# A minibinder for a sigma-70 region 3 protein, one step at a time

The starting design is a 93-residue minibinder that lays its third and fourth helices against an RNA polymerase sigma-70 region 3 domain-containing protein from Myxococcota. All structures and binding outcomes here are computed rather than measured.

Target sequence, possibly one domain of the protein: MSGLRPELAALVEDLVRGTAKGDSITLDAVGEAIGTRAIAPPEIDAMLSAIEARGRRVVSAEGGRGELHLKSVVAAARELRTELGRPPRPDEIAARAGLTTAEVQHALALARIMQR

Starting design: SLLEKFKGMSKREAIEAIEKLLKSELSSVITSPEMEEHFELLLDAFRIDLDYIFDDDDDDDDDDDEKIKIILEVYNQVYTRFLLHVFYERRQQ

The predicted pose of the binder on its target:
Amino acid sequence: MSGLRPELAALVEDLVRGTAKGDSITLDAVGEAIGTRAIAPPEIDAMLSAIEARGRRVVSAEGGRGELHLKSVVAAARELRTELGRPPRPDEIAARAGLTTAEVQHALALARIMQR
Amino acid sequence: SLLEKFKGMSKREAIEAIEKLLKSELSSVITSPEMEEHFELLLDAFRIDLDYIFDDDDDDDDDDDEKIKIILEVYNQVYTRFLLHVFYERRQQ
């Protein structure tokens, strides 16, 4: 048994409380709950184990579609930044990478930052 | 606190220093070229996001400490998300 410090155990309780046994909890949800807290590698492992011990499944964020496109998005953005001398817009990245603007935004997780 | 380590730096200096710190802190977890590639990919994505947050040249010489705070929050998310990815992947094997 590895103990979770009470702060992290409370985060697991909060995540579990919003779900039923057999439900999935995304890595994004776990990451949002942790926020900017200092956390060590063994503590991440312990949190995931605690969630699974409560009968929930931990799943990757949103089907993984953004990770499939991420290489293309980053490559296009690097090229465009050099060519333009400024940060490229998402629509410019999309055109270069052969993706839709929505696919670029999902790959970059920009929705979370842009909602601020 | 981490903020005090980087106070007084320019935005560019802080980004470079914080990335170096993250790579140092995660060195024991990055055990394969695939993990390293994924880490670098996440860093590149967050650098693109930082460019949107600090749109254009709003780098006037007041308020650099608030910019450093935002940079730290973004890179702390990289740290946490990378660890989640690593331990998730390990559980799938």

On binder helix 3, Leu41 and Ile48 cover a nonpolar patch around target Val74, while Glu37, Asp44 and Asp51 form salt bridges with target Lys71, Arg78 and Arg81, respectively. Helix 4 sets Leu83, Leu84, Phe87 and Tyr88 against a surface that includes target Leu27, Val30, Pro41 and Ile44. Near its end, binder Arg91 pairs with target Asp45 and Glu52.

Each step modifies the baseline, meaning the best design so far, and is judged against it.

## Step 1: D49H

The predicted binding outcome for D49H, relative to the baseline, is a wash. Binder Asp49 rests against target Leu110, and histidine extends that contact to Leu108 and Ala111. The wider footprint brings no evident benefit, so aspartate stays.

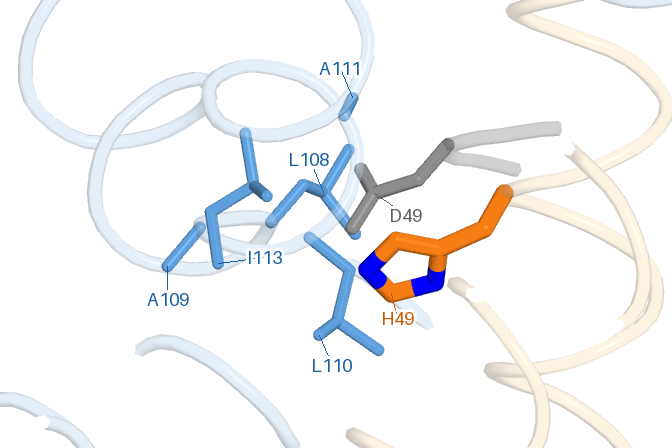
D49H beside target Leu108, Leu110 and Ala111, with the old side chain gray, the new one orange and target residues blue. The close-ups each come from a single predicted structure, whose polar contacts are dashed; some don't hold up in repeat predictions, and the text doesn't count them.

## Step 2: Y88W and R91N

Modelled binding by the Y88W/R91N variant resembles that of the baseline. Tryptophan keeps the tyrosine's contacts with target Leu27, Val58, Val59 and Ser60 and adds a hydrogen bond to the Val58 backbone. The short, neutral asparagine gives up the arginine's salt bridges and only grazes target Asp45. These effects may cancel, or each may be small. Neither substitution is kept.

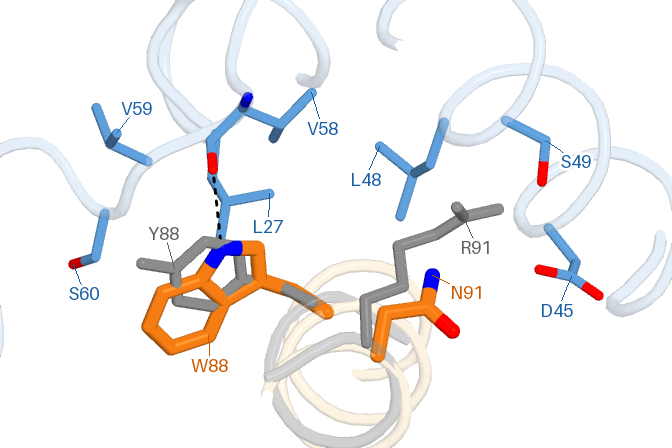
Y88W and R91N with target Leu27, Asp45, Ser49 and Val58.

## Step 3: E37R and D44Q

Predicted engagement of the target persists unchanged with E37R and D44Q. Binder Arg37 loses the salt bridge to target Lys71 and finds no stable partner. Binder Gln44 still lies against target Val74 and holds Arg78 through a hydrogen bond, suggesting that a neutral polar link can stand in for the charged one. The baseline stands.

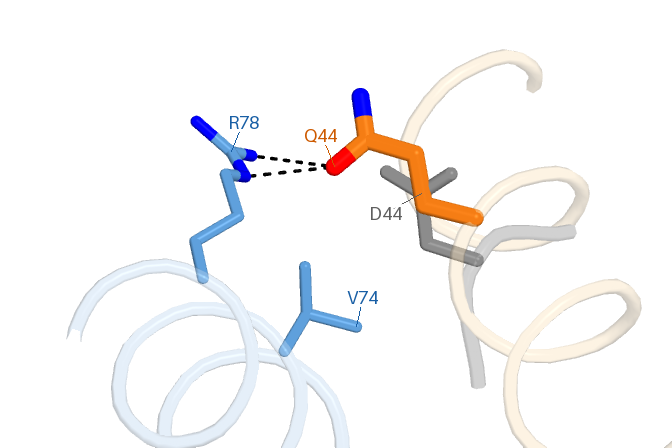
D44Q with target Val74 and Arg78.

## Step 4: N76M and R91E

Under N76M and R91E, interaction with the target is expected to be essentially unaffected. Methionine stays against target Thr36 but loses the asparagine's hydrogen bond to its backbone. Glutamate puts a negative charge near target Asp45 and Glu52, where arginine offered a complementary one. The contacts do not explain why this is tolerated, and the pair is not adopted.

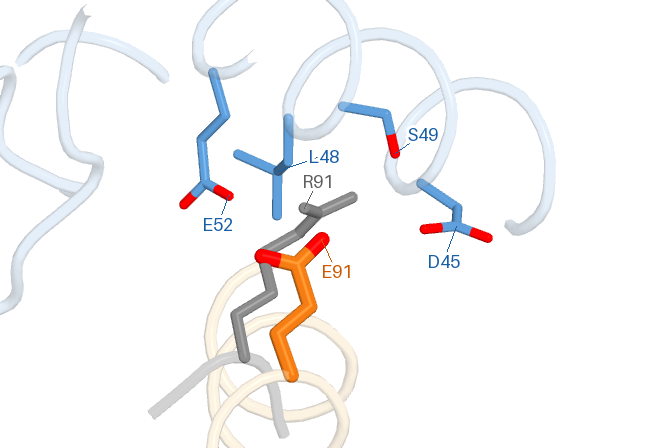
R91E with target Asp45, Leu48, Ser49 and Glu52.

## Step 5: D44L and A45G

With D44L and A45G, the design ranks below the baseline in predicted binding. Leucine retains contact with target Val74 but cannot pair with Arg78. Glycine removes the alanine's light touch on target Leu70, Val74 and Leu108, and the binder shifts its seating. The lost polar link or glycine's poor helix propensity could be responsible. Both substitutions are dropped.

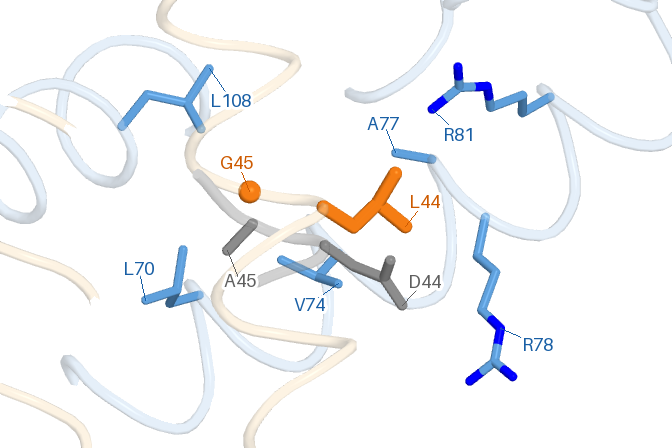
D44L and A45G with target Leu70, Val74, Arg78 and Leu108.

## Step 6: H85Q

The computed outcome for H85Q is a draw with the baseline. Binder His85 has no persistent target contact, and glutamine merely brushes target Leu27 and Ser60. Little changes at this site, and histidine remains.

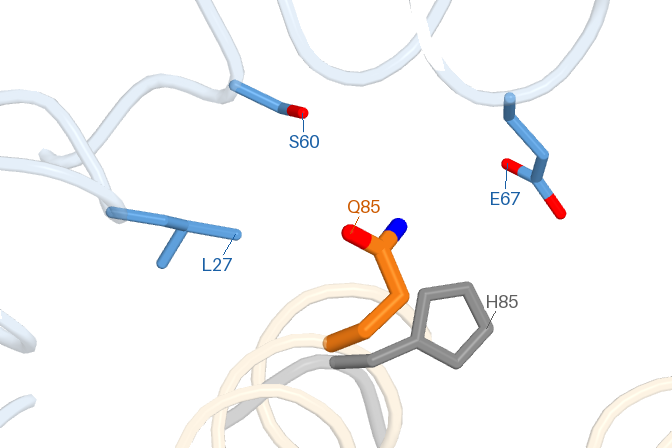
H85Q with target Leu27, Ser60 and Glu67.

## Step 7: L84M

Predicted binding by the L84M variant trails that of the baseline. Binder Leu84 sits among target Leu27, Val30 and Ile44, and methionine reaches all of these plus Gly31. Since the partners are preserved, shape probably matters: branched leucine may fit better than a longer, more flexible chain. Leucine is retained.

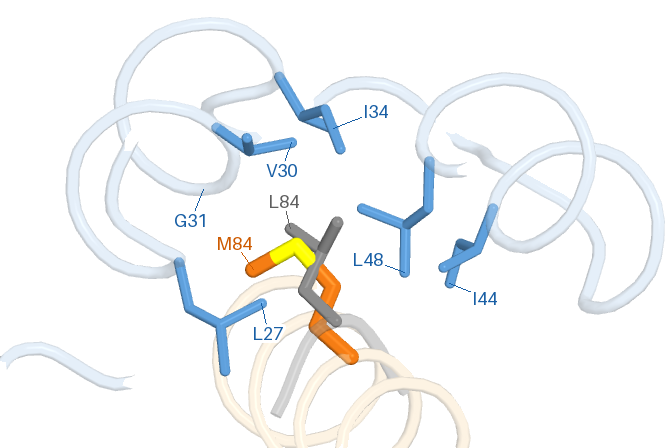
L84M with target Leu27, Val30, Gly31 and Ile44.

## Step 8: L41F

Modelled engagement of the target holds steady with L41F. The ring keeps the leucine's contacts with target Leu70 and Lys71 but not Val74, while binder Ile48 and Asp49 lose touch with target Leu108 and Leu110, respectively. The site appears to accept a larger hydrophobic residue without rewarding it, so leucine stays.

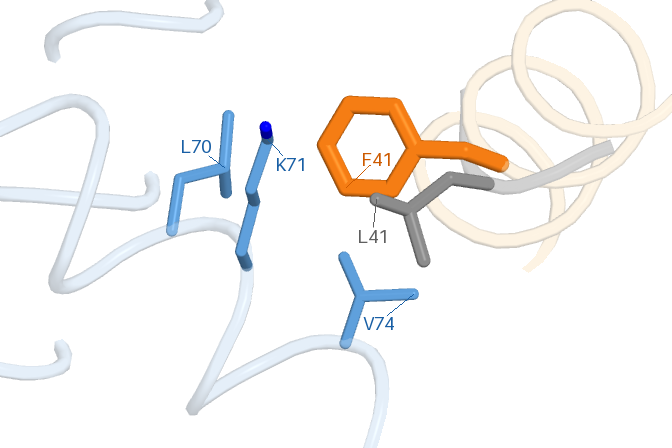
L41F with target Leu70, Lys71 and Val74.

## Step 9: E37P and L84A

Under E37P and L84A, interaction with the target is predicted to be strongly disfavoured. No reliable bound arrangement emerges, so the new contacts cannot be read. Alanine would probably underfill the site among target Leu27, Val30 and Ile44, while proline cannot pair with target Lys71 and may distort binder helix 3. Their effects cannot be separated, and both are discarded.

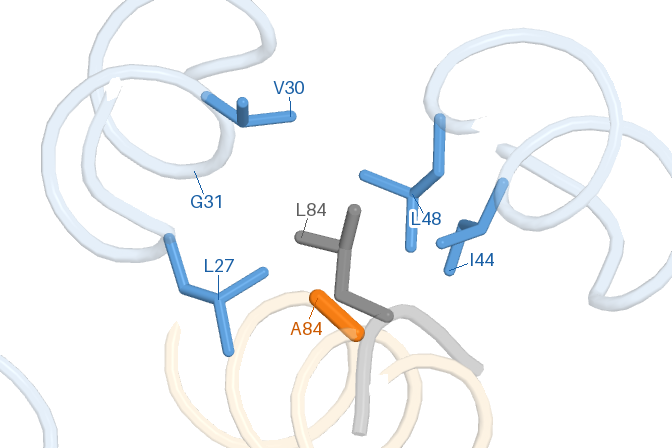
L84A with target Leu27, Val30, Ile44 and Leu48.

## Step 10: E37A and L41H

With E37A and L41H, the design falls below the baseline in computed binding. Alanine removes the salt bridge to target Lys71. Histidine touches Lys71 but gives up the leucine's contacts with target Leu70 and Val74. Because step 3 tolerates losing that bridge, the more polar residue at binder position 41 is the likelier cause. Neither is kept.

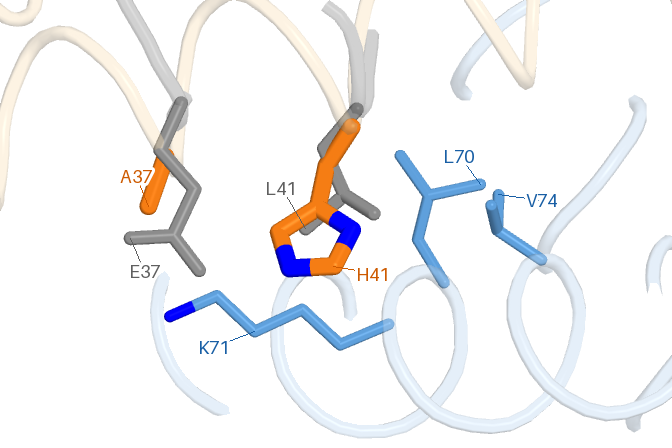
L41H and E37A with target Leu70, Lys71 and Val74.

## Step 11: N76H

The predicted outcome for N76H is a gain over the baseline. Histidine lies against target Thr36 without the asparagine's backbone hydrogen bond. Elsewhere, binder Ile53 meets target Leu110, binder Val74 meets target Ile113, and binder Arg81 hydrogen-bonds to the backbone of target Ala107. The benefit may therefore be indirect, arising from how the helices settle. N76H enters the baseline.

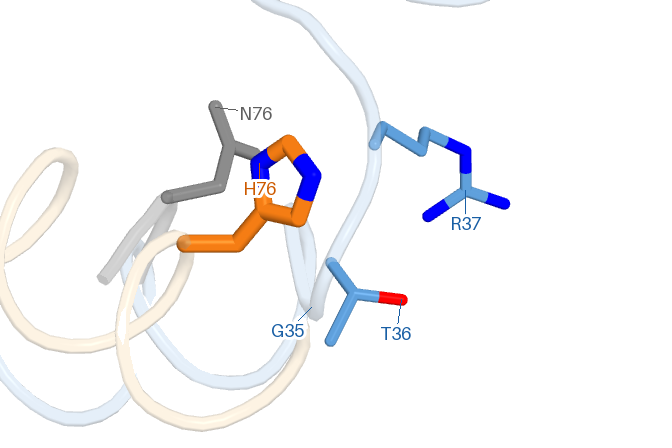
N76H with target Gly35, Thr36 and Arg37.

## Step 12: V29H, D51E, V74I and H76N

Modelled binding by the variant carrying V29H, D51E, V74I and H76N surpasses that of the baseline. Binder His29 grazes target Pro41, where valine had no lasting contact. Binder Glu51 preserves the aspartate's contacts with target Arg81 and Pro87, and binder Ile74 presents a larger side chain to target Ile113.

The restored binder Asn76 regains its hydrogen bond to the target Thr36 backbone and also touches Arg37 and Ala38. Nearby, binder Tyr79 trades target Ile39 for Pro41. No single substitution can be credited, and all four are carried forward, undoing N76H.

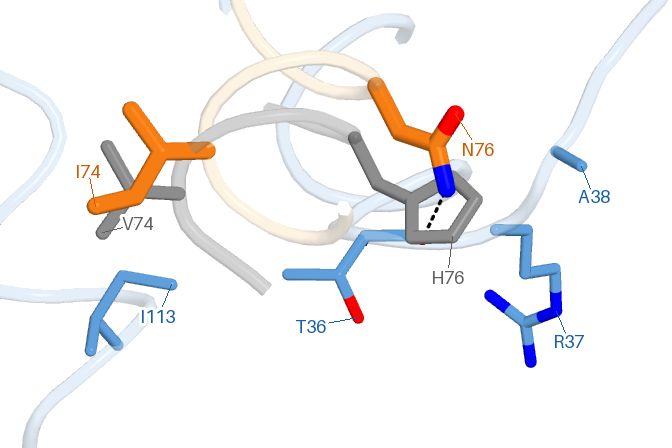
H76N and V74I with target Thr36, Arg37, Ala38 and Ile113.

## Step 13: E37Y

Predicted engagement of the target is about the same with E37Y. Tyrosine leans against target Lys71 in place of the glutamate's salt bridge, further suggesting that this charge pair is dispensable. The baseline keeps glutamate.

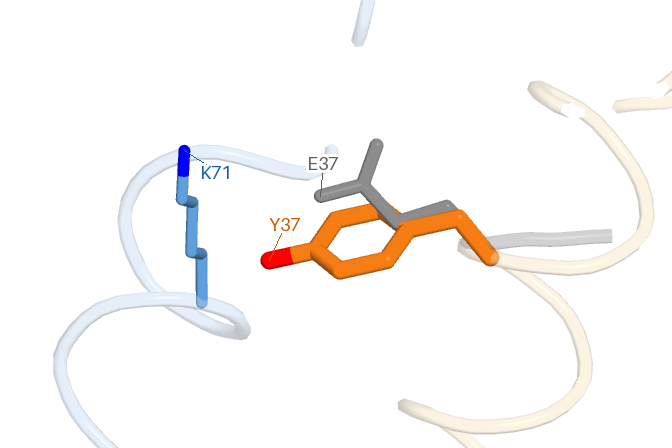
E37Y with target Lys71.

## Step 14: D44N and R91Q

Under D44N and R91Q, interaction with the target is expected to be disfavoured. Binder Asn44 still touches target Val74 but loses the link to Arg78. Binder Gln91 forfeits the salt bridges and the hydrogen bond to target Ser49, only skimming Leu48 and Glu52.

Steps 2 and 4 tolerate replacing binder Arg91, albeit on an earlier baseline, so suspicion falls more on D44N. Asparagine may be too short to bond as glutamine does in step 3. Both substitutions are rejected.

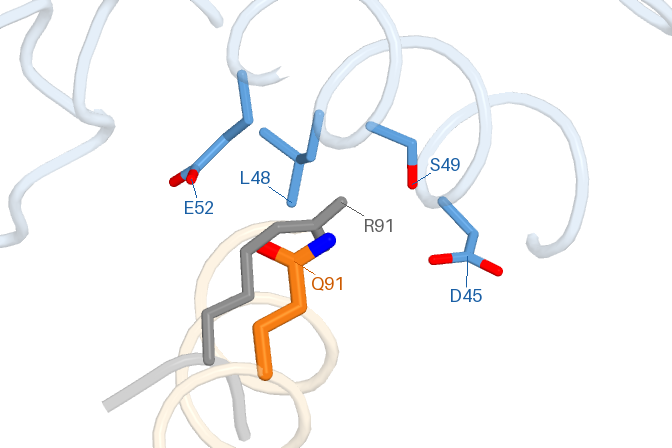
R91Q with target Asp45, Leu48, Ser49 and Glu52.

## Step 15: D55E

With D55E, the design ranks alongside the baseline in predicted binding. This binder loop residue only brushes target Pro87, and the longer glutamate adds an equally faint contact with target Arg86. Aspartate stays.

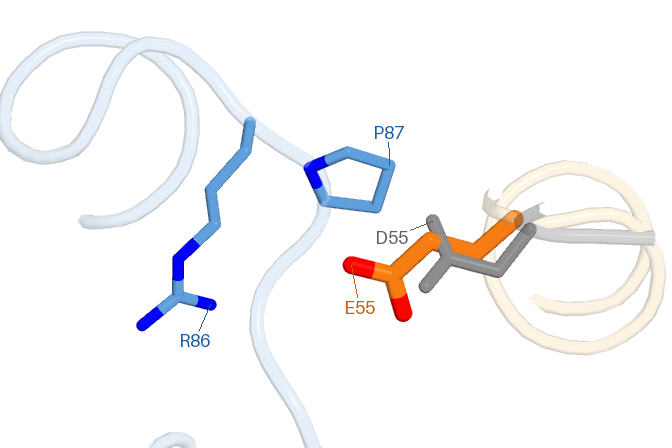
D55E with target Arg86 and Pro87.

## Step 16: Y52I and H85K

The computed outcome for Y52I with H85K is a gain over the baseline. By now, binder Tyr52 lies against target Arg89, Pro90 and Leu110, and isoleucine keeps the nonpolar partners, Pro90 and Leu110. Binder Lys85 hydrogen-bonds to target Ser60, whereas histidine only grazed target Leu27. More compact packing, the lysine's reach or both could help. The pair joins the baseline.

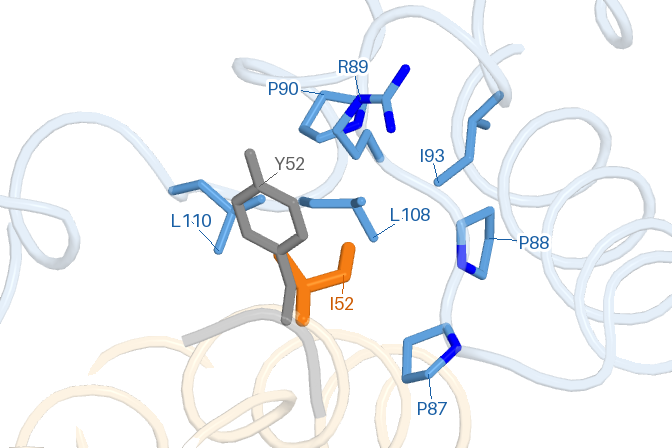
Y52I with target Arg89, Pro90 and Leu110.

## Step 17: F39A and Q77V

Predicted engagement of the target intensifies with F39A and Q77V. Binder Gln77 touches target Thr36, Ala109 and Ile113 and hydrogen-bonds to the Ala109 backbone. Valine gives up that bond and sits among target Thr36, Ala109 and Arg112, while binder Asp49 gains a hydrogen bond to the target Leu110 backbone.

A small nonpolar residue may suit this site. Binder position 39 has no lasting target contact before or after, but an effect through the binder's own fold cannot be excluded. Both substitutions are kept.

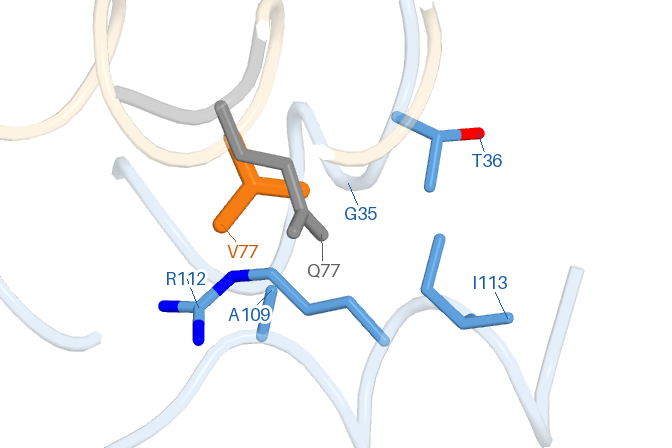
Q77V with target Thr36, Ala109, Arg112 and Ile113.

## The resulting design: V29H, F39A, D51E, Y52I, V74I, Q77V and H85K

The design from step 17 is the best overall. Its predicted binding is far better than that of the starting design, and its interface is modelled with confidence.

Final sequence: SLLEKFKGMSKREAIEAIEKLLKSELSSHITSPEMEEHAELLLDAFRIDLEIIFDDDDDDDDDDDEKIKIILEIYNVVYTRFLLKVFYERRQQ

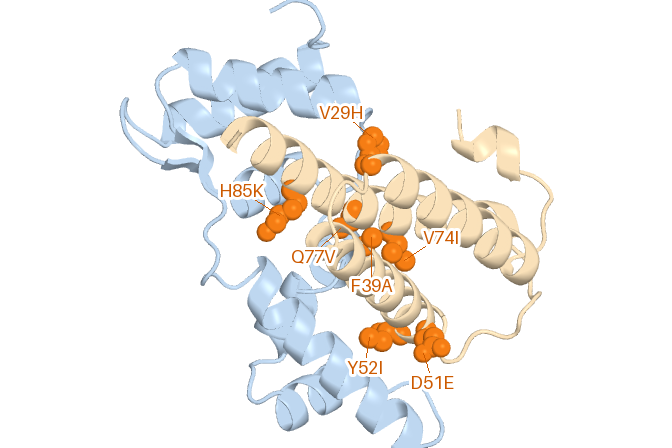
The whole final complex, with the target pale blue, the binder pale orange and side chains that differ from the start as orange spheres.

## What this target wants from a binder

On binder helix 4, the predictions favour leucine at position 84, facing target Leu27, Val30 and Ile44. This is the clearest isolated preference, since even methionine fares worse. Binder Leu83, Phe87 and an aromatic residue at 88 complete that hydrophobic face. Binder Arg91 complements target Asp45 and Glu52 but appears replaceable.

On binder helix 3, they favour a hydrophobic residue at 41 against target Leu70, and a residue at 44 that can bond to target Arg78, such as aspartate or glutamine. Binder Ile48 covers target Val74, Ala77 and Leu108, though no alternative is tested. Position 37 of the binder need not be acidic.

The predicted gains coincide with added contact along target Ala107 to Ile113, a stretch met in the final model by binder Ile52, Ile53, Ile74 and Val77, with backbone hydrogen bonds supplied by binder Asp49 and Arg81. In that model, binder Glu51 also pairs with target Arg81, and binder Lys85 with target Glu62 and Glu67. The retained substitutions arrive in groups, so they are best supported as combinations.

The predictions argue against changing binder Leu84. Less certainly, because the evidence comes from paired substitutions, they also discourage a polar residue at binder position 41, losing the link to target Arg78, and putting glycine or proline into binder helix 3.